A tryptophan, its broad indole ring set on a strand, is the most distinctive residue of this site, which also offers prolines, arginines and several polar loops. The target is a nuclear transport factor 2 family protein from Deinococcus, and the binder is a nanobody.

Target sequence: MIEQLIQVYFDGLYTSDPQKLSRVFHPQAHYITPSQGDFLQLSLQAYLQRVSQRTSLEGSGFIRTDHIEQIELLTEDTALAVVKCSLPGRHFTDLLALVKTEGRWTIVSKVFHWEPLPDSERMTP

Starting nanobody: QVQLQESGGGLVQAGGSLRLSCAASGSISGKYYMTWYRQAPGKQREWVATMLSDGSTAYASSVEGRFTLSRDNAKNTVYLQMNSLKPEDTAVYYCNLERRGDMYWGQGTQVTVSS

In silico complex, binder last:
């Protein structure tokens, strides 16, 4: 149930498909990151708008590395997940808060950290 | 805000080369990502290549080995060297910059590869 929902989330990211993402997020969900010292918060609508500006990586040769590190059921209707995923040049760790309403799990919060590699130009022979 | 200017497109014979430029103006600091996309008539825009501010790069398999990203930090410019061009590379090429959750787009530059 939660694992299947997270798989749709990963597919939505990989294919840059806002419709897949809208099916797994609660309409009032928030997108939050403090990565690189820049606090950013977006509504679901703003997040989906950014996704719509990218293109699918399917067929591009980019290798998926997405996987679930942990799922923790706190109650029958609340859960947390820790997941890993990637986009070109960016590595993400996502904290997903999930709730179950009317028999359906949705993501209500995506809090994440992303890392680039260190700047390669600082290396001089 | 950031403004992007693409240049370097044009008409070229198959097997030829072009170098596209994406120059960023305005205030840019911190981490950013420059991505080249392309869109052929009647097709969806597709990812071509990405350069991160640390200089690391990634390429779509259709262009790997033929296209090379480089940059000039003094000019805030990323270059796409396109070698061994094919008619299938014909498209409008768009530069995108992502910084602090904001996305900026250039207006596009046409590349036409004749057989």

Every structure and outcome here is a computed view of the interface, with no laboratory measurement behind it. Residues are numbered sequentially along each chain, not by an antibody scheme. Each step makes one replacement in the template, the best nanobody so far.

## Step 1: L52H

A colleague thinks L52H, in CDR2, makes the nanobody bind more poorly. Does the prediction agree?

Result: No, predicted binding is comparable. The nanobody cannot be placed reliably on the target with either leucine or histidine, so there are no contacts to compare. The starting design remains the template.

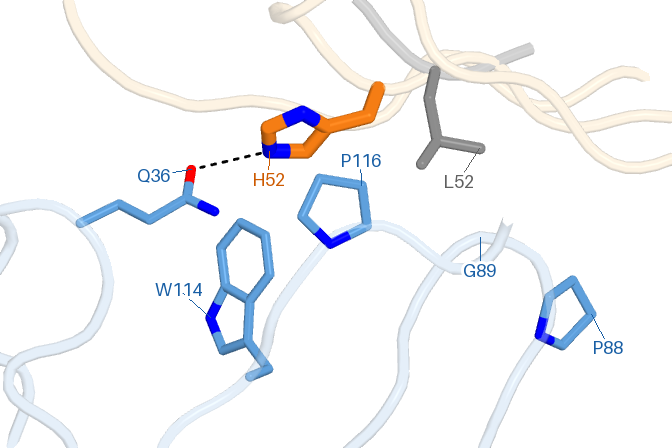
L52H is shown with the old side chain in gray, the new one in orange, and target residues including Pro88, Trp114 and Pro116 in blue. In every panel, a dashed line is a polar contact in that particular model; some don't hold up in repeat predictions, and the text doesn't count them.

## Step 2: G101S

A quick check on G101S, in CDR3: gain, loss or wash?

Result: A predicted loss. Serine restricts a backbone that glycine leaves flexible, but neither version settles into a dependable position, so contacts cannot explain the decline. We keep Gly101.

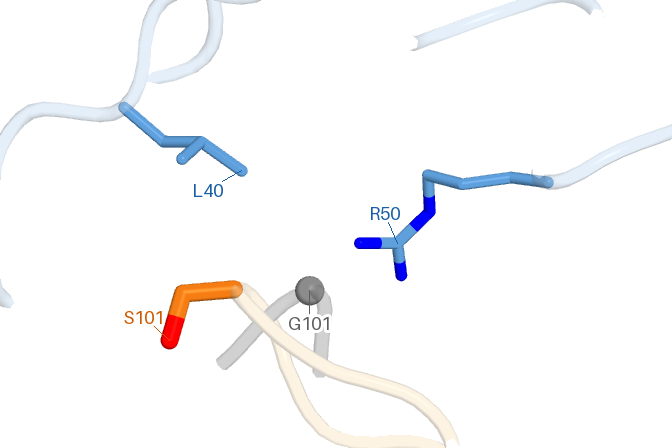
G101S is shown with target Leu40 and Arg50.

## Step 3: Y33V

Does Y33V, in CDR1, weaken binding?

Result: No, it greatly strengthens predicted binding. With Tyr33 the nanobody's placement is uncertain. Now it takes a definite position, with Val33 resting against target Arg90 and Trp114. A compact hydrophobic side chain plausibly fits beside the indole and the arginine's carbon chain, where a tyrosine ring is too bulky. This variant becomes the template.

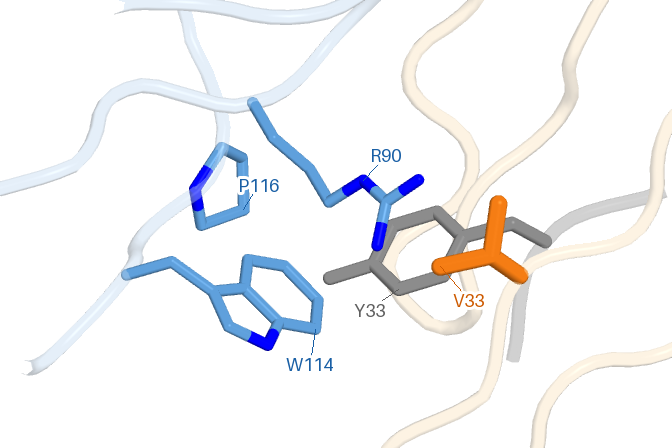
Y33V is shown with target Arg90, Trp114 and Pro116.

## Step 4: E98Y

Is it true, as our colleague suspects, that E98Y in CDR3 binds more poorly than the template?

Result: Yes, predicted binding is far poorer. The binder's Glu98 forms salt bridges with target Arg50, Arg54 and Arg90, whereas the tyrosine variant has no reliable placement. That cluster of positive charges probably needs a negative partner, which a large neutral ring cannot supply. Glu98 stays.

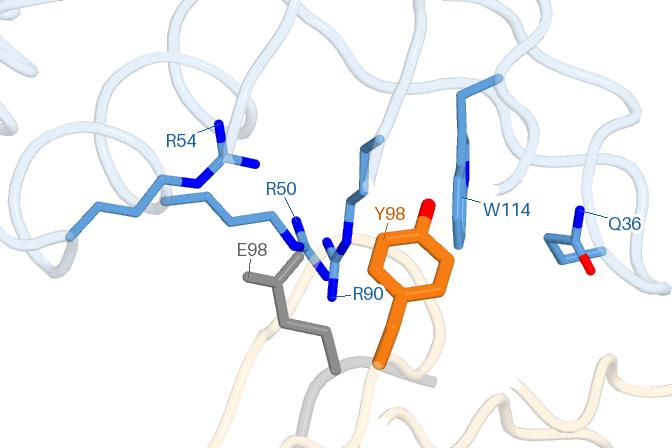
E98Y appears with target Arg50, Arg54, Arg90 and Trp114.

## Step 5: V33M

Back in CDR1, is V33M a gain, a loss or a wash?

Result: A loss in modelled binding. Valine touches both Arg90 and Trp114 of the target, while methionine keeps only Arg90. The binder also loses the hydrogen bond from Lys31 to the backbone of target Trp114, and the salt bridge from Glu98 to target Arg90. The longer chain may push its neighbours out of position. We keep Val33.

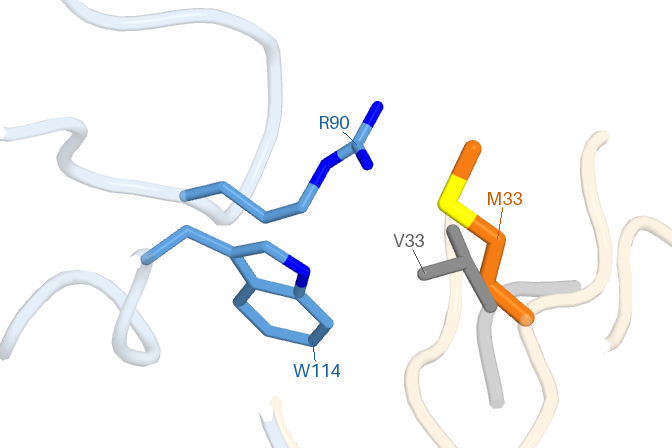
V33M appears with target Arg90 and Trp114.

## Step 6: A58M

Does A58M, in CDR2, weaken binding?

Result: Yes, it is predicted to. The binder's Ala58 sits against target Pro88, and methionine keeps that contact while reaching target Phe62 and Arg122. The added contacts do not explain the decline, though fitting a long, flexible chain here may cost more than it returns. Ala58 stays.

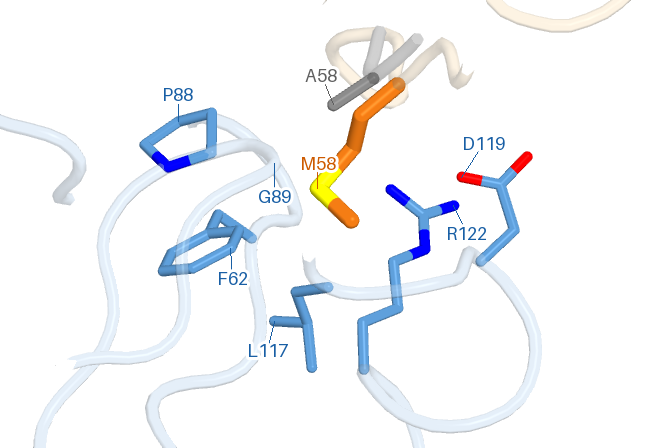
A58M is drawn with target Phe62, Pro88 and Arg122.

## Step 7: R100K

Our colleague expects R100K, in CDR3, to bind more poorly. What do you think?

Result: No, computed binding is comparable. The binder's Arg100 forms a salt bridge with target Asp38, while lysine only grazes Asp38 and Leu40. That particular bridge seems dispensable, at least when a long, positive side chain remains. The template keeps Arg100.

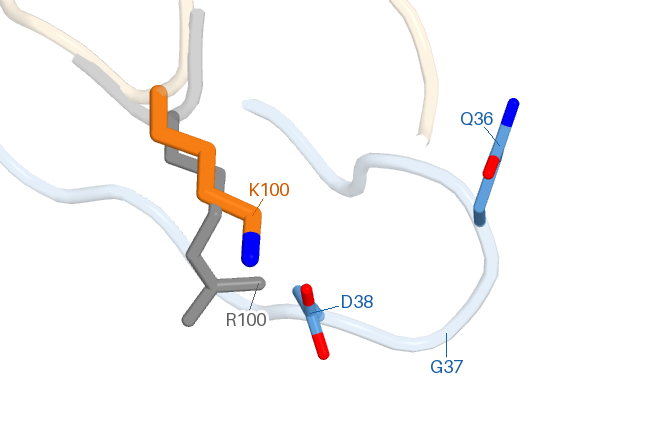
R100K is drawn with target Gln36, Gly37 and Asp38.

## Step 8: Y59D

What about Y59D, in CDR2: gain, loss or wash?

Result: A predicted loss. The binder's Tyr59 brushes target Arg122, and aspartate makes no lasting contact. The hydrogen bond from binder Lys31 to the backbone of target Trp114 also disappears. Evidently an acid placed near an arginine need not pair with it, and the tyrosine may help support the nanobody's own structure. Tyr59 stays.

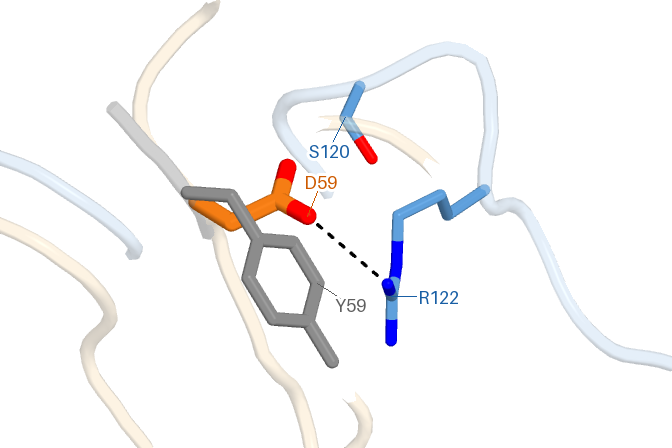
Y59D is shown with target Ser120 and Arg122.

## Step 9: R100T

Does R100T, in CDR3, weaken binding?

Result: Yes, in the prediction it does. Threonine lies against target Asp38 and Leu40 without arginine's salt bridge. Around target Arg50 the binder rearranges: Glu98 gains packing and Arg99 a backbone hydrogen bond, while Met103 loses its contact. Binder Lys31 also gives up its hydrogen bond to the backbone of target Trp114.

Since lysine is tolerated without the bridge, the likelier cost is the lost charge or length, along with these shifts. We keep Arg100.

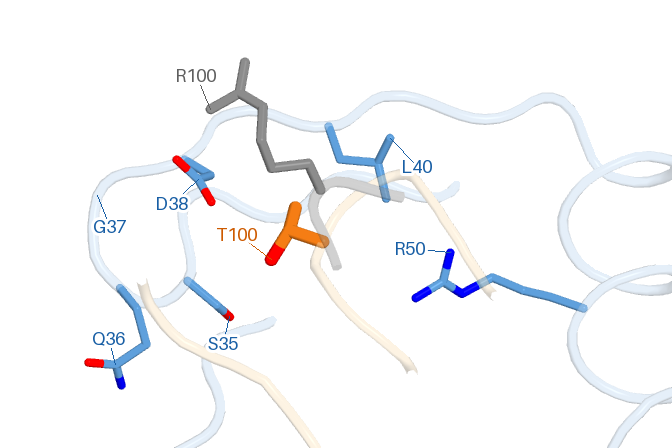
R100T is shown with target Asp38, Leu40 and Arg50.

## Step 10: V33G

Would you agree with our colleague that V33G, in CDR1, binds more poorly than the template?

Result: Yes, modelled binding is far poorer. Glycine removes the side chain that meets target Arg90 and Trp114, and the nanobody's placement becomes uncertain. Taken together, the variants suggest a narrow size preference: glycine leaves a gap, methionine and tyrosine are too large, and valine fits. Val33 stays.

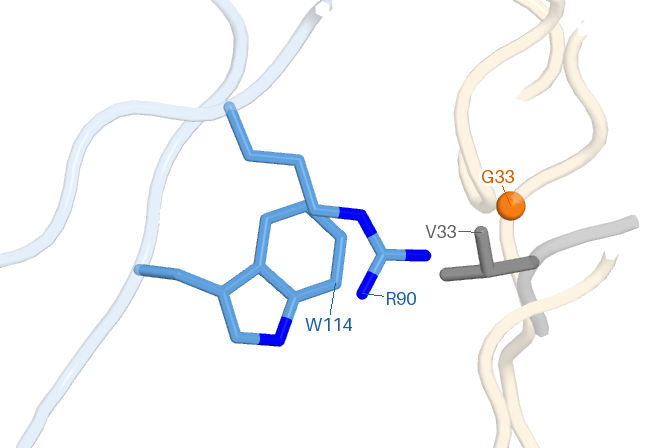
V33G appears with target Arg90 and Trp114.

## Step 11: T57Q

A quick check on T57Q, in CDR2: gain, loss or wash?

Result: A wash, as computed. Threonine's faint contact with target Asp119 gives way to glutamine's faint contact with target Arg122. The salt bridge from binder Arg100 to target Asp38 is lost, again with no evident penalty. The template keeps Thr57.

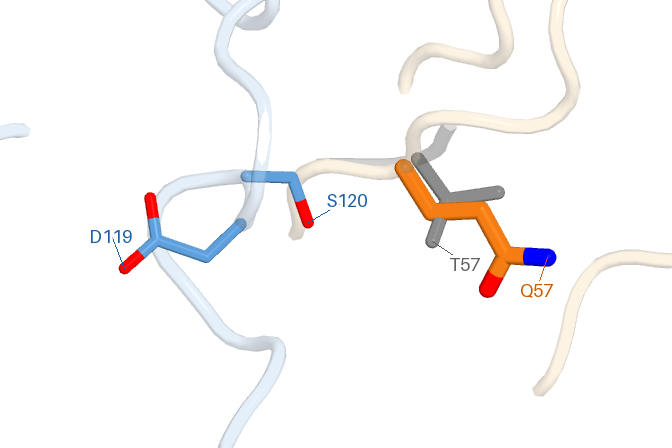
T57Q appears with target Asp119 and Ser120.

## Step 12: M103Q

Does M103Q, in CDR3, weaken binding?

Result: Yes, predicted binding falls sharply. The binder's Met103 lies along Arg50 and Gln53 on a target helix, where glutamine finds no stable contact. Binder Arg45 and Trp105 lose their hydrogen bonds to target Gln53, and binder Lys31 loses its bond to the backbone of target Trp114.

Glutamine is similar in length but polar. Methionine probably suits the carbon portions of the helix side chains and steadies the nearby hydrogen bonds. Met103 stays.

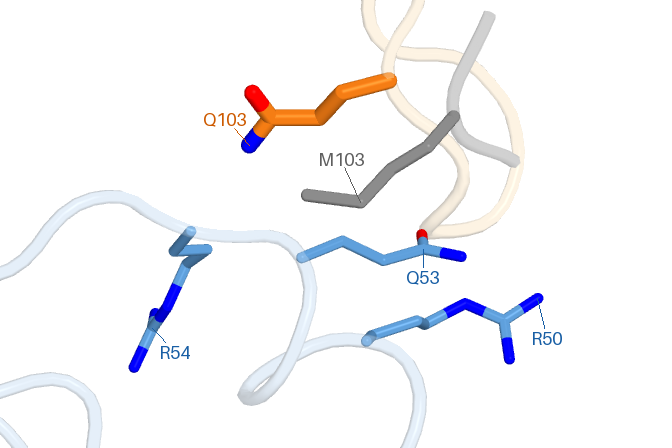
M103Q is drawn with target Arg50, Gln53 and Arg54.

## Step 13: L52F

Our colleague thinks L52F, in CDR2, binds more poorly than the template. Is that so?

Result: Yes, it is predicted to bind far more poorly. In this template Leu52 nestles among target Gly89, Arg90, Trp114 and Pro116. With phenylalanine, no dependable arrangement emerges, suggesting that a rigid ring does not fit. The neutral outcome for histidine says little against this, because that template had no settled interface to disrupt. Phenylalanine is not carried forward.

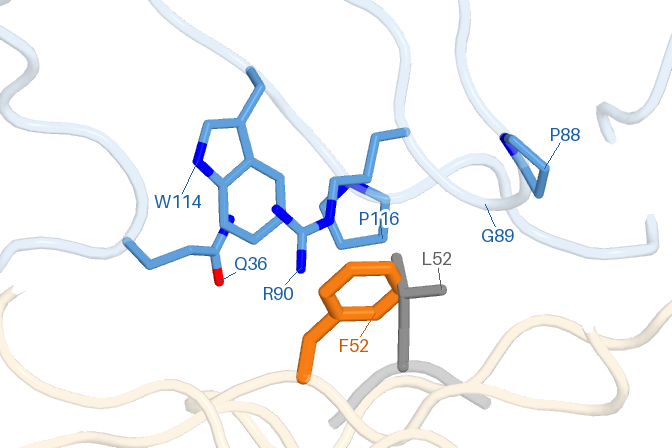
L52F is drawn with target Gly89, Arg90, Trp114 and Pro116.

## Step 14: T50I

How would you call T50I, in CDR2: gain, loss or wash?

Result: A large predicted loss. The binder's Thr50 only skims target Pro88, yet with isoleucine the nanobody loses its reliable placement. Extra bulk or the missing hydroxyl could be responsible, and so light a contact cannot tell us which. Thr50 stays.

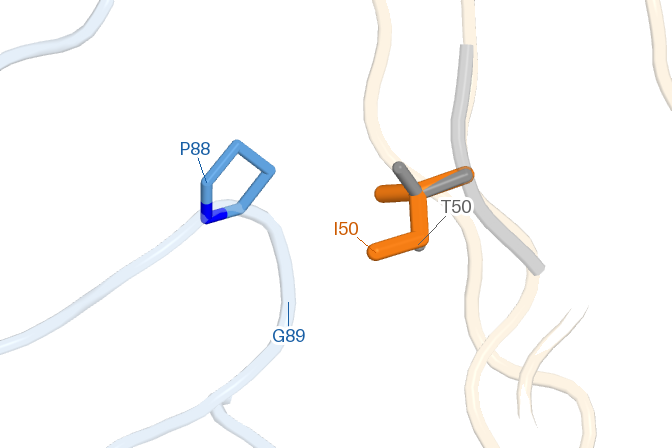
The T50I variant is laid onto the earlier design's pose, with target Pro88 and Gly89.

## Step 15: S56T

Does S56T, in CDR2, weaken binding?

Result: No, it strengthens modelled binding. Serine scarcely reaches target Pro116, whereas threonine presses against it. The added methyl group plausibly gives the proline ring a nonpolar partner while the hydroxyl is preserved. Although binder Leu52 loses contact with target Trp114, this variant becomes the template, carrying Val33 and Thr56.

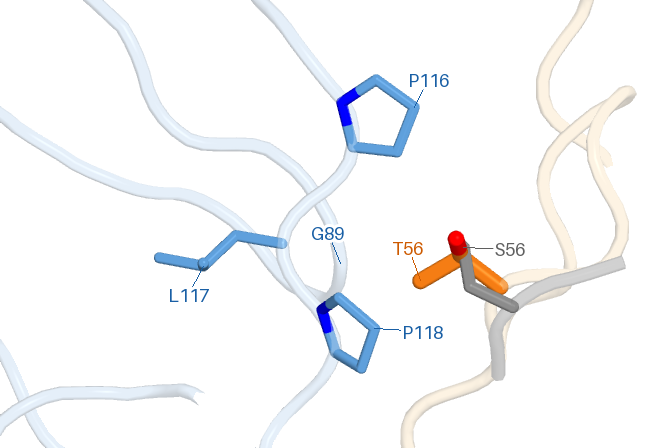
S56T is shown with target Pro116, Leu117 and Pro118.

## Step 16: L52I

Is our colleague justified in expecting L52I, in CDR2, to bind more poorly?

Result: No, it is predicted to bind more strongly. Isoleucine keeps leucine's contacts with target Gly89, Arg90 and Pro116 and restores the one with Trp114. Binder Thr50 also settles against target Pro88. Leucine and isoleucine are the same size, so the benefit probably comes from shape, with branching nearer the backbone suiting a space that phenylalanine does not. Ile52 joins the template.

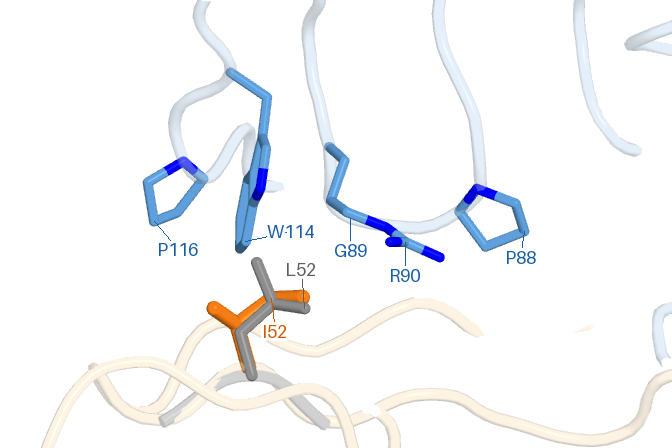
L52I is shown with target Pro88, Gly89, Arg90, Trp114 and Pro116.

## Step 17: T57D

Is T57D, in CDR2, a gain, a loss or a wash?

Result: A predicted wash. The binder's Thr57 lightly touches target Pro118 and Asp119, while aspartate holds no consistent contact, and binder Lys31 loses its packing against target Ser35. As with glutamine, the position appears to contribute little. We keep Thr57.

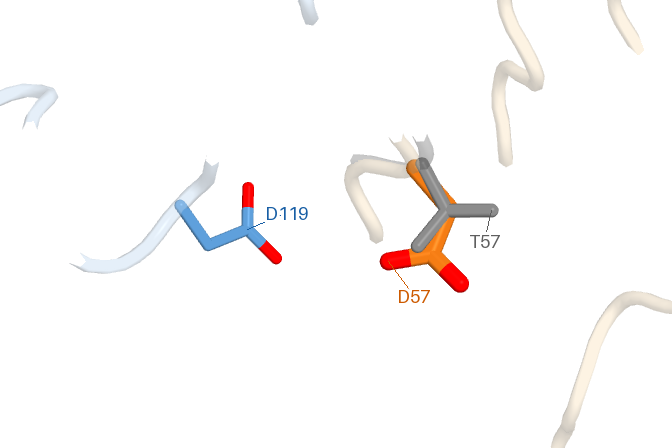
T57D appears with target Asp119.

## Step 18: T50M

Does T50M, in CDR2, weaken binding?

Result: Yes, computed binding is much weaker. Methionine keeps threonine's contact with target Pro88 and adds Gly89, but the binder's framework Trp47 loses contact with target Ser60. Both isoleucine and methionine fare badly here, which suggests a need for a small side chain, a hydroxyl, or both. Thr50 stays.

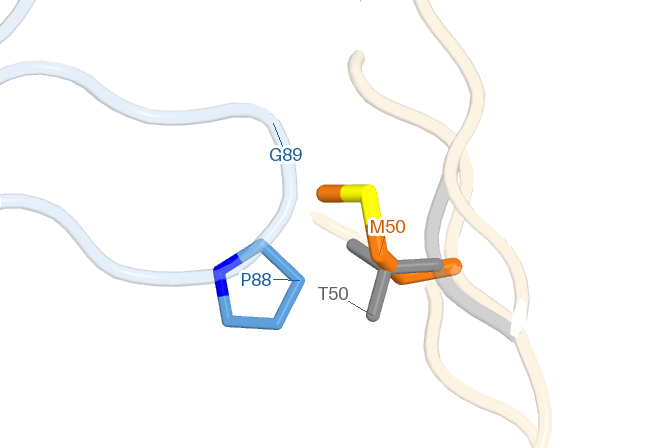
T50M appears with target Pro88 and Gly89.

## What does this target want?

The best design overall carries Y33V, S56T and L52I. Its interface is modelled with confidence, and it is predicted to bind far better than the starting nanobody.

Final nanobody: QVQLQESGGGLVQAGGSLRLSCAASGSISGKYVMTWYRQAPGKQREWVATMISDGTTAYASSVEGRFTLSRDNAKNTVYLQMNSLKPEDTAVYYCNLERRGDMYWGQGTQVTVSS

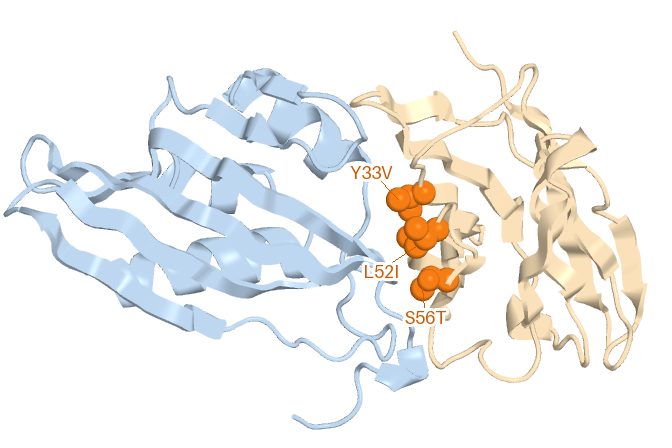
The whole final complex is shown with the target in pale blue, the binder in pale orange, and the side chains changed by Y33V, L52I and S56T as orange spheres.

The predictions favor compact, branched side chains against the target's Arg90, Trp114 and Pro116 patch: valine at binder position 33, isoleucine at 52 and threonine at 56. Beside target Pro88, they favor keeping the binder's small Thr50 and Ala58.

In CDR3, they favor an acidic Glu98 facing target Arg54 and Arg90, and a nonpolar Met103 along target Arg50, Gln53 and Arg54. Binder position 100 does best with a long, positive side chain near target Asp38. Around these lie hydrogen bonds worth preserving, from binder Lys31 to the backbone of target Ser35 and Trp114, and from framework Arg45 and Trp105 to target Gln53.

Binder position 57 tolerates both polar replacements tried. Elsewhere on the binder, the predictions advise against glycine or large side chains at 33, phenylalanine at 52, larger hydrophobic residues at 50 and 58, aspartate at 59, and giving up the charge at 98 or the nonpolar character at 103. On this surface they favor a close fit over a longer reach.